# Refining a nanobody against UreE

The target is the urease accessory protein UreE from *Helicobacter acinonychis*.

Target sequence: MIIERLTGNLRDLNPLDFKVDYVDLEWFETRKKIARFKTRQGKDIAIRLKDAPKLGLSQGDILFKEEKEIIAINILDSEVIHIQAKSVAEVAKICYEIGNRHATLYYGESQFEFKTPFEKPTLALLEKLGVQNRVLSSKLDSKERLTVSMPHNEPNFKVSLASDFKVVMK

Starting nanobody, numbered sequentially: EVQLVESGGGLVQPGGSLRLSCAASGFTIRGEPMSWVRQAPGKGLEWIGRIESYGYKTYNPSLQSLVTISRDNSKNTLYLQMNSLRAEDTATYYCARSDKDTYELDYWGQGTTVTVSS

The two are predicted to dock like this:
């Protein structure tokens, strides 16, 4: 079975109406546009996404939906640094430092909260900055990823530099 | 132990309004998506809607204009406001905890019965 587009997300469906089979992905596997997977029930599927999500496949994205049967994405838990900033100044520092290292940053569930994949250099940086953090097993959902650069496939960007070179649609 | 206790059901006239409550214990509702479900006599379960841990709400399209889900995190209580009630809204109403990733309903209350009758 070859899937060329997503057909929605589980969050928007009646949870009582469907039986769901899952494709389990690591958070770093969600940007693939062409791949082969095996579902939890053992079904072989392939994706060749023409309009792949910019941020990657998200939790609950529907690959296949027919009558009462759904195949959807599950993003596996991983080791995650949870970061709690106390002020706008701390937010700016965290975003600048994490961005400078090309690490991936995600929004957390509350104000001034962020998540990033666990790496020893990243943890050491946060501790050096005196930023409140803890390491937990949790989910890095693609829809929560911070956008930090101009995508190749967006014709509306002329420059990918800082805010005083703002890119506008022309 | 996770417990959900619904209240506020009873007899109401057609066109009336009613607010149901669901008191949670054994967990904090702020951190969990919560759902309302109903079952009319002799009928199957009907999902009403869900409120996410961050407040986003999703409703059954057929009920969206009739209901509003809210919660009070300080009281650890979920609410269902129902307006313009009709006889077909007669049902047992349940609150349930939703899984944040799959949206499956893992813990249910005992239900509260609403009867819409003239």
């Amino acid at each position: 079975m070859i899937i060329e587009r997503l057909t929605g997300n589980l969050r928007d469906l009646n949870p009582l109406d469907f039986k769901v089979d899952y494709v389990d992905l690591e958070w770093f596997e969600t940007r693939k546009k062409i791949a082969r997977f095996k579902t939890r029930q053992g079904k072989d599927i392939a994706i060749r996404l023409k309009d792949a999500p910019k941020l990657g496949l998200s939790q609950g994205d529907i690959l296949f939906k027919e009558e009462k049967e759904i195949i959807a994405i599950n993003i596996l838990d991983s080791e995650v640094i949870h970061i709690q900033a106390k002020s706008v100044a701390e937010v700016a520092k965290i975003c600048y430092e994490i961005g400078n290292r090309h690490a991936t940053l995600y929004y957390g569930e509350s104000q001034f909260e962020f998540k990033t994949p666990f790496e020893k250099p990243t943890l050491a940086l946060l501790e050096k900055l005196g930023v409140q953090n803890r390491v937990l097993s949790s989910k890095l959902d693609s829809k929560e990823r911070l956008t930090v650069s101009m995508p190749h496939n967006e014709p509306n960007f002329k420059v990918s530099l800082a805010s005083d070179f703002k890119v506008v649609m022309k | 132990e996770v417990q959900l206790v619904e209240s506020g059901g009873g007899l109401v006239q057609p066109g009336g309004s009613l607010r149901l409550s669901c008191a949670a214990s054994g967990f904090t509702i702020r951190g969990e998506p919560m759902s309302w479900v109903r079952q009319a006599p002799g009928k199957g379960l009907e999902w009403i809607g869900r409120i996410e841990s961050y407040g986003y709400k999703t409703y059954n399209p057929s009920l969206q204009s009739l209901v509003t889900i809210s919660r009070d995190n300080s009281k650890n209580t979920l609410y269902l406001q129902m307006n313009s009630l009709r006889a077909e809204d007669t049902a047992t109403y349940y609150c349930a905890r939703s899984d944040k990733d799959t949206y499956e309903l893992d813990y249910w209350g005992q239900g509260t019965t609403v009867t819409v009758s003239s």

All structures and binding outcomes here are computed, not measured.

## 1. p.Tyr54Ser/p.Tyr103Phe

The binder's Tyr54, in CDR2, grazes target Arg11, while Tyr103, in CDR3, rests against Leu10 and Arg11. What happens when the first shrinks and the second loses its hydroxyl?

Result: Predicted binding is essentially unchanged, and the starting nanobody remains the working design. Phe103 keeps the same partners, suggesting that its ring matters more than the hydroxyl. Binder Glu52 gains a salt bridge to Arg11, and Tyr56 and Thr58 reach target Asp12, but Asp101 loses its packing against target Gln59.

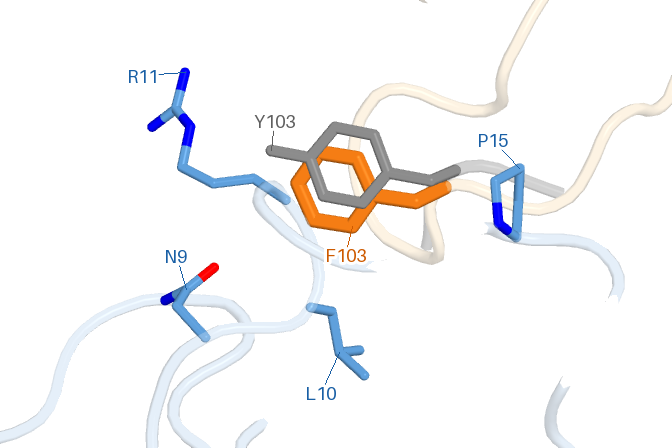
Replacement p.Tyr103Phe (old side chain gray, new orange) beside target Leu10 and Arg11 (blue). Each close-up shows one of several predicted models, with close polar atoms joined by dashes; the description keeps to bonds found in a majority of the models.

## 2. p.Asp101Leu

Asp101 in CDR3 forms a salt bridge with target Lys139 and a backbone hydrogen bond to Gln59. Can uncharged leucine stand in?

Result: The candidate ranks far worse and is dropped. The model cannot place it reliably, plausibly because leucine cannot pair with the lysine's charge.

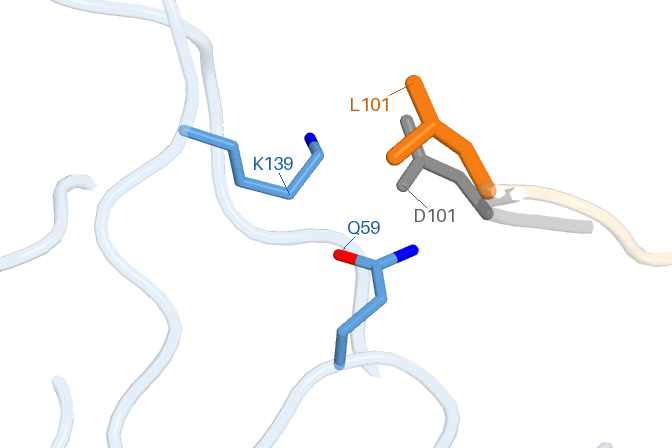
Replacement p.Asp101Leu with target Gln59 and Lys139.

## 3. p.Lys100Trp/p.Asp101Phe/p.Tyr103Trp

In CDR3, Lys100 brushes target Lys139, Asp101 pairs with it, and Tyr103 meets Leu10 and Arg11. How do bulkier aromatics fare?

Result: Predicted binding is much weaker, so the working design stands. No dependable binding mode emerges. The missing charge or added bulk could be responsible, but their effects cannot be separated.

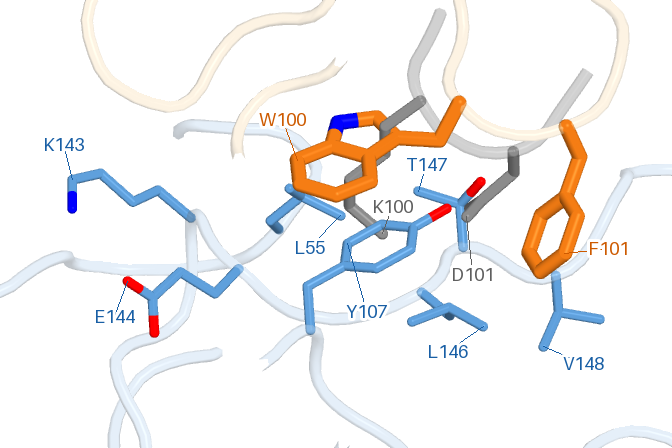
Replacements p.Lys100Trp/p.Asp101Phe near target Tyr107, Lys143 and Leu146, with the old binder overlaid on the new pose.

## 4. p.Tyr103Arg

The ring of binder Tyr103 lies against target Leu10 and Arg11. What does arginine do there?

Result: This much poorer predicted binder is set aside. Its placement is uncertain, but arginine probably sacrifices ring packing while bringing positive charge near Arg11.

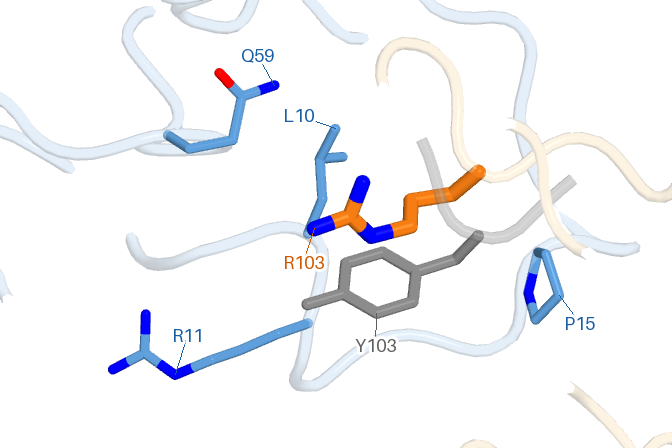
Replacement p.Tyr103Arg beside target Leu10 and Arg11.

## 5. p.Arg50His

Arg50 in CDR2 hydrogen-bonds to the backbone of target Arg11. Can histidine fill that role?

Result: The replacement is predicted to destabilize the complex and is not kept. The model finds no convincing arrangement, perhaps because histidine is too short to reach that backbone.

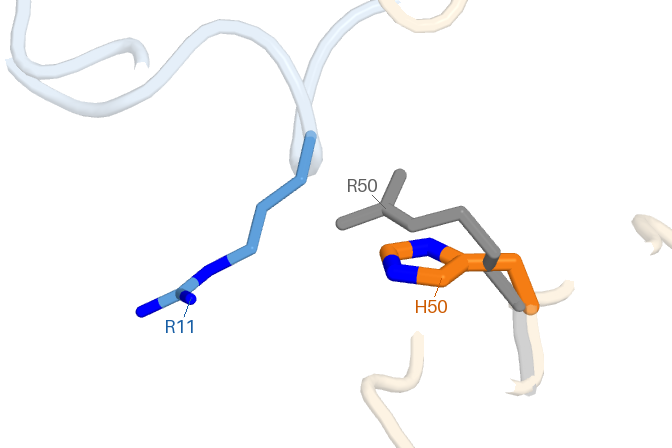
Replacement p.Arg50His near target Arg11, with the old binder overlaid on the new pose.

## 6. p.Tyr56Ser/p.Tyr103Phe

Tyr56 in CDR2 has no consistent partner, whereas Tyr103 touches target Leu10 and Arg11. What follows from combining serine at 56 with phenylalanine at 103?

Result: By the model, the candidate is far less likely to bind, and it is discarded. No reliable complex appears. Candidate 1 tolerates Phe103, so suspicion falls on Ser56 or the combination, though the starting contacts do not explain why.

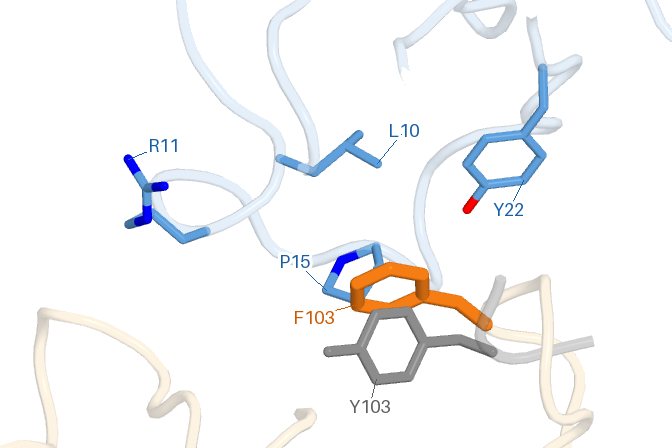
Replacement p.Tyr103Phe among target Leu10, Arg11, Pro15 and Tyr22.

## 7. p.Asp101Tyr/p.Thr102Val

Binder Asp101 engages target Gln59 and Lys139, and its neighbor Thr102 leans on target Tyr22. Does a more hydrophobic pair suit this surface?

Result: It ranks worse, and neither replacement is retained. The binding geometry is unresolved. As in candidates 2 and 3, removing the salt bridge is a likely cost.

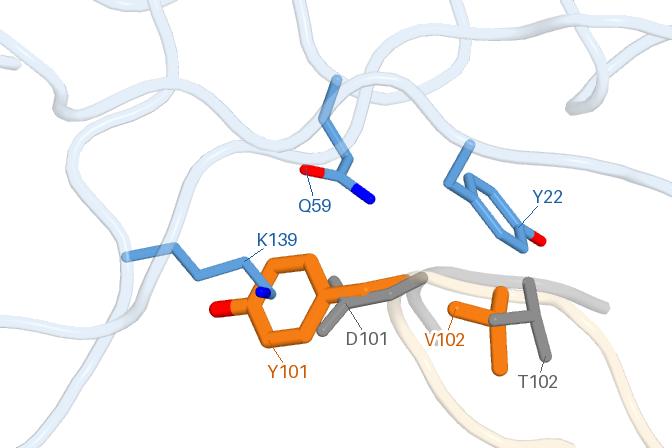
Replacements p.Asp101Tyr/p.Thr102Val with target Tyr22, Gln59 and Lys139.

## 8. p.Arg50Tyr/p.Tyr54Gln/p.Tyr103Ala

These binder positions surround target Arg11: Arg50 bonds to its backbone, Tyr54 skims it, and Tyr103 sits against it and Leu10. What comes of changing them together?

Result: Predicted binding is far weaker, leaving the working design in place. The candidate has no clear docking position. Losing both the ring at 103 and arginine at 50 may undo the hold on this loop.

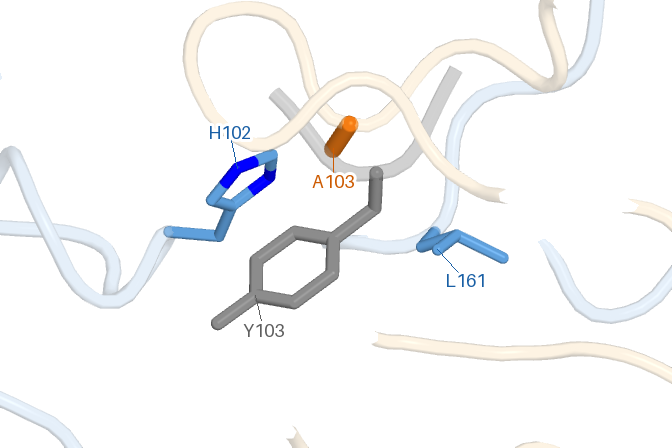
Replacement p.Tyr103Ala near target His102 and Leu161, with the old binder overlaid on the new pose.

## 9. p.Arg50Trp/p.Thr58Tyr/p.Tyr103Gln

Thr58 in CDR2 lightly touches target Arg11, which Arg50 and Tyr103 also contact. What if CDR2 gains aromatics while CDR3 gives one up?

Result: The candidate ranks far worse and is abandoned. Its pose is unreliable, and the new rings apparently cannot make up for Arg50 and Tyr103.

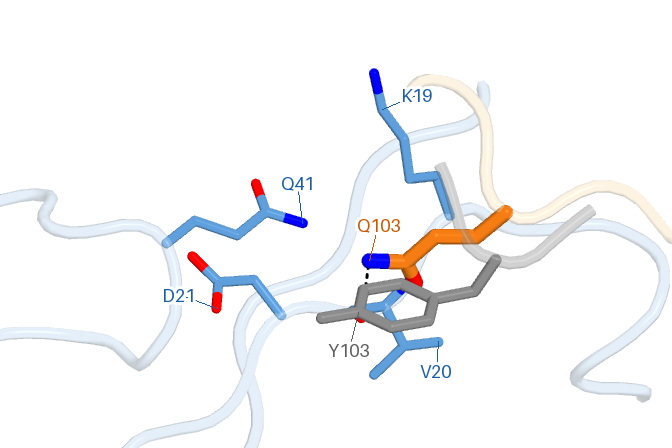
Replacement p.Tyr103Gln near target Lys19, Val20, Asp21 and Gln41, with the old binder overlaid on the new pose.

## 10. p.Glu104Gln

Glu104 in CDR3 makes no lasting contact with the target. Does neutralizing it matter?

Result: Predicted binding is slightly stronger, and Gln104 enters the working design. The binder shifts, Gln104 grazes target Pro15 and Phe18, and binder Glu52 forms a salt bridge with Arg11. A neutral amide may sit more easily beside those nonpolar residues.

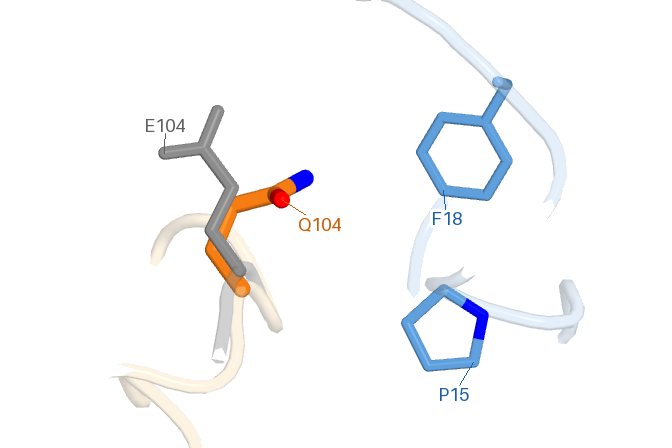
Replacement p.Glu104Gln beside target Pro15 and Phe18.

## 11. p.Arg30Ser/p.Pro33Met/p.Ser98His

Arg30 and Pro33 in CDR1 and Ser98 in CDR3 all lack regular target partners. What does replacing them do?

Result: The candidate is a poorer predicted binder and is not adopted. His98 brushes target Pro15, and the pose moves. Binder Leu45 reaches Leu16, and Tyr54 reaches Leu136 and Ser137. However, framework Trp47 loses target Asn14 and Leu16, and Arg50 loses its bond to Arg11, which probably outweighs the gains.

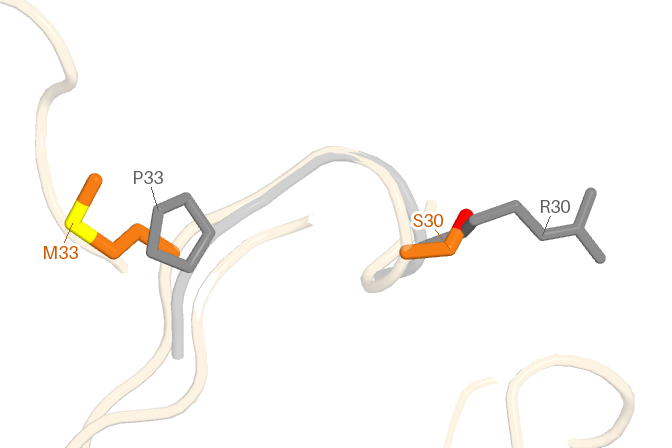
Replacements p.Arg30Ser/p.Pro33Met, with the old binder overlaid on the new pose and no target residue near enough to draw.

## 12. p.Tyr54Ser/p.Tyr56Ser

In the working design, Tyr54 now skims target Glu109 and Lys143, and Tyr56 rests on Arg11. What happens when both become serine?

Result: The pair is predicted to stabilize the complex and is carried forward. Neither serine holds a contact, and the salt bridge from Glu52 to Arg11 disappears, so contacts do not explain the gain. The contrast with candidate 6 suggests that the effect of Ser56 depends on its context.

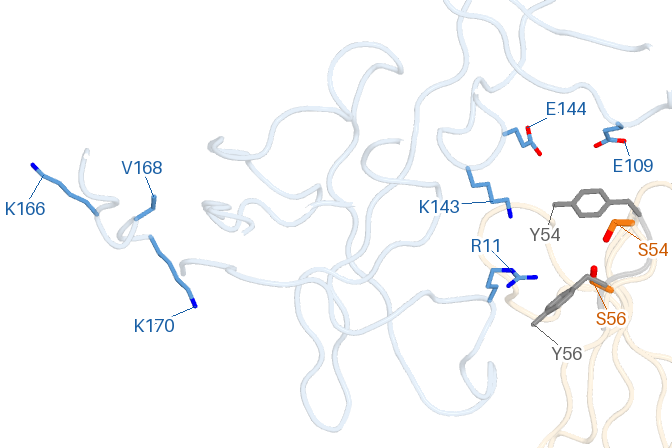
Replacements p.Tyr54Ser/p.Tyr56Ser with target Arg11, Glu109 and Lys143.

## 13. p.Pro33Met/p.Ser53Thr/p.Lys100Arg

Binder Pro33, Ser53 and Lys100, one in each CDR, have no persistent target contacts here. How do somewhat larger side chains fare?

Result: Predicted binding is weaker, so the working design stays. Yet Arg100 forms a salt bridge with target Glu109, and binder Glu52 and Tyr103 gain polar contacts with Arg11. These additions do not account for the decline. Candidate 11 also replaces Pro33, hinting that proline supports the shape of CDR1, though neither candidate isolates it.

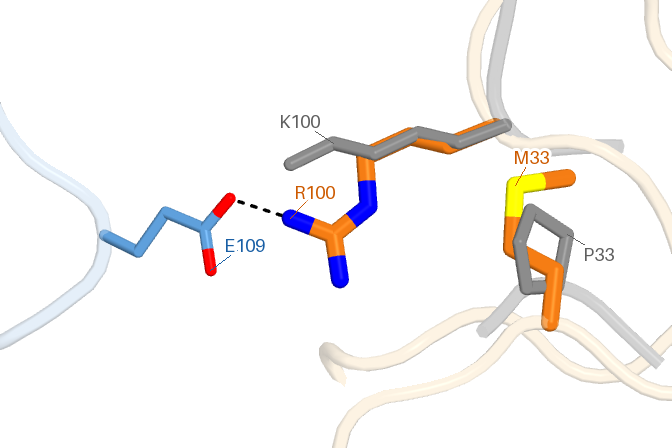
Replacements p.Pro33Met/p.Lys100Arg with target Glu109.

## 14. p.Glu52Tyr/p.Ser56Thr/p.Ser98His

Glu52 in CDR2 now only brushes target Arg11, while binder Ser56 and Ser98 have no stable partners. What do tyrosine, threonine and histidine bring?

Result: The candidate ranks better and becomes the working design. Tyr52 lies against Arg11 and hydrogen-bonds to its backbone and to Asp12. His98 rests on target Pro15, while Thr56 stays free. Binder Arg50 adds bonds to the backbone of Asp12 and Leu13, and Leu45 meets Leu16. A fuller grip on this target loop probably helps, though no single replacement can take the credit.

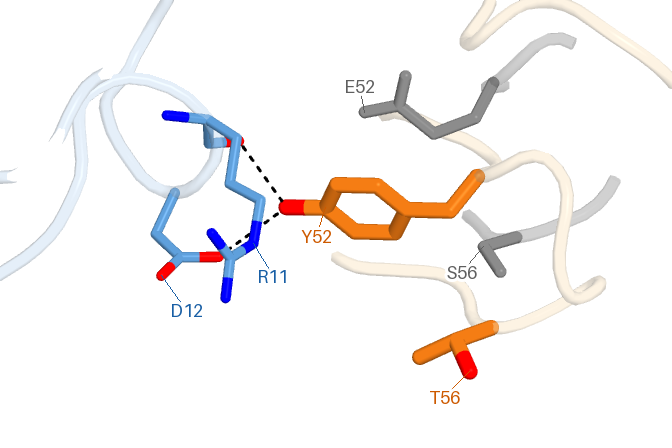
Replacements p.Glu52Tyr/p.Ser56Thr beside target Arg11 and Asp12.

## What UreE wants from a binder

Candidate 14 is the best overall and a far better predicted binder than the start, with a moderately confident modelled interface. It carries p.Glu52Tyr/p.Tyr54Ser/p.Tyr56Thr/p.Ser98His/p.Glu104Gln.

Final sequence: EVQLVESGGGLVQPGGSLRLSCAASGFTIRGEPMSWVRQAPGKGLEWIGRIYSSGTKTYNPSLQSLVTISRDNSKNTLYLQMNSLRAEDTATYYCARHDKDTYQLDYWGQGTTVTVSS

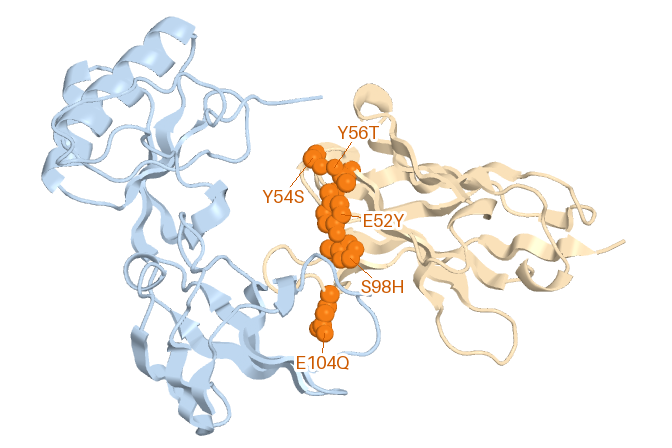
The final complex, with the target pale blue, the binder pale orange and the changed side chains as orange spheres.

The predictions favor a binder that follows the target from Leu10 to Phe18. Position 103 suits a tyrosine-sized ring against Leu10 and Arg11, and position 50 a long hydrogen-bond donor for the loop's backbone, joined by Tyr52. Framework Leu45, Trp47 and Trp108, with His98 and Leu105 in CDR3, cover the nonpolar patch at target Pro15 and Leu16. Neutral Gln104 bonds to the backbone of Phe18. Beyond this stretch, the model favors acidic Asp101 opposite target Lys139, while Lys100 pairs with Glu109.

The predictions disfavor hydrophobic residues at 101, nonaromatic residues at 103, and replacing Arg50 or, more tentatively, Pro33. Small polar residues at 54 and 56 are favored in the final context, and extra contacts alone do not guarantee stronger predicted binding.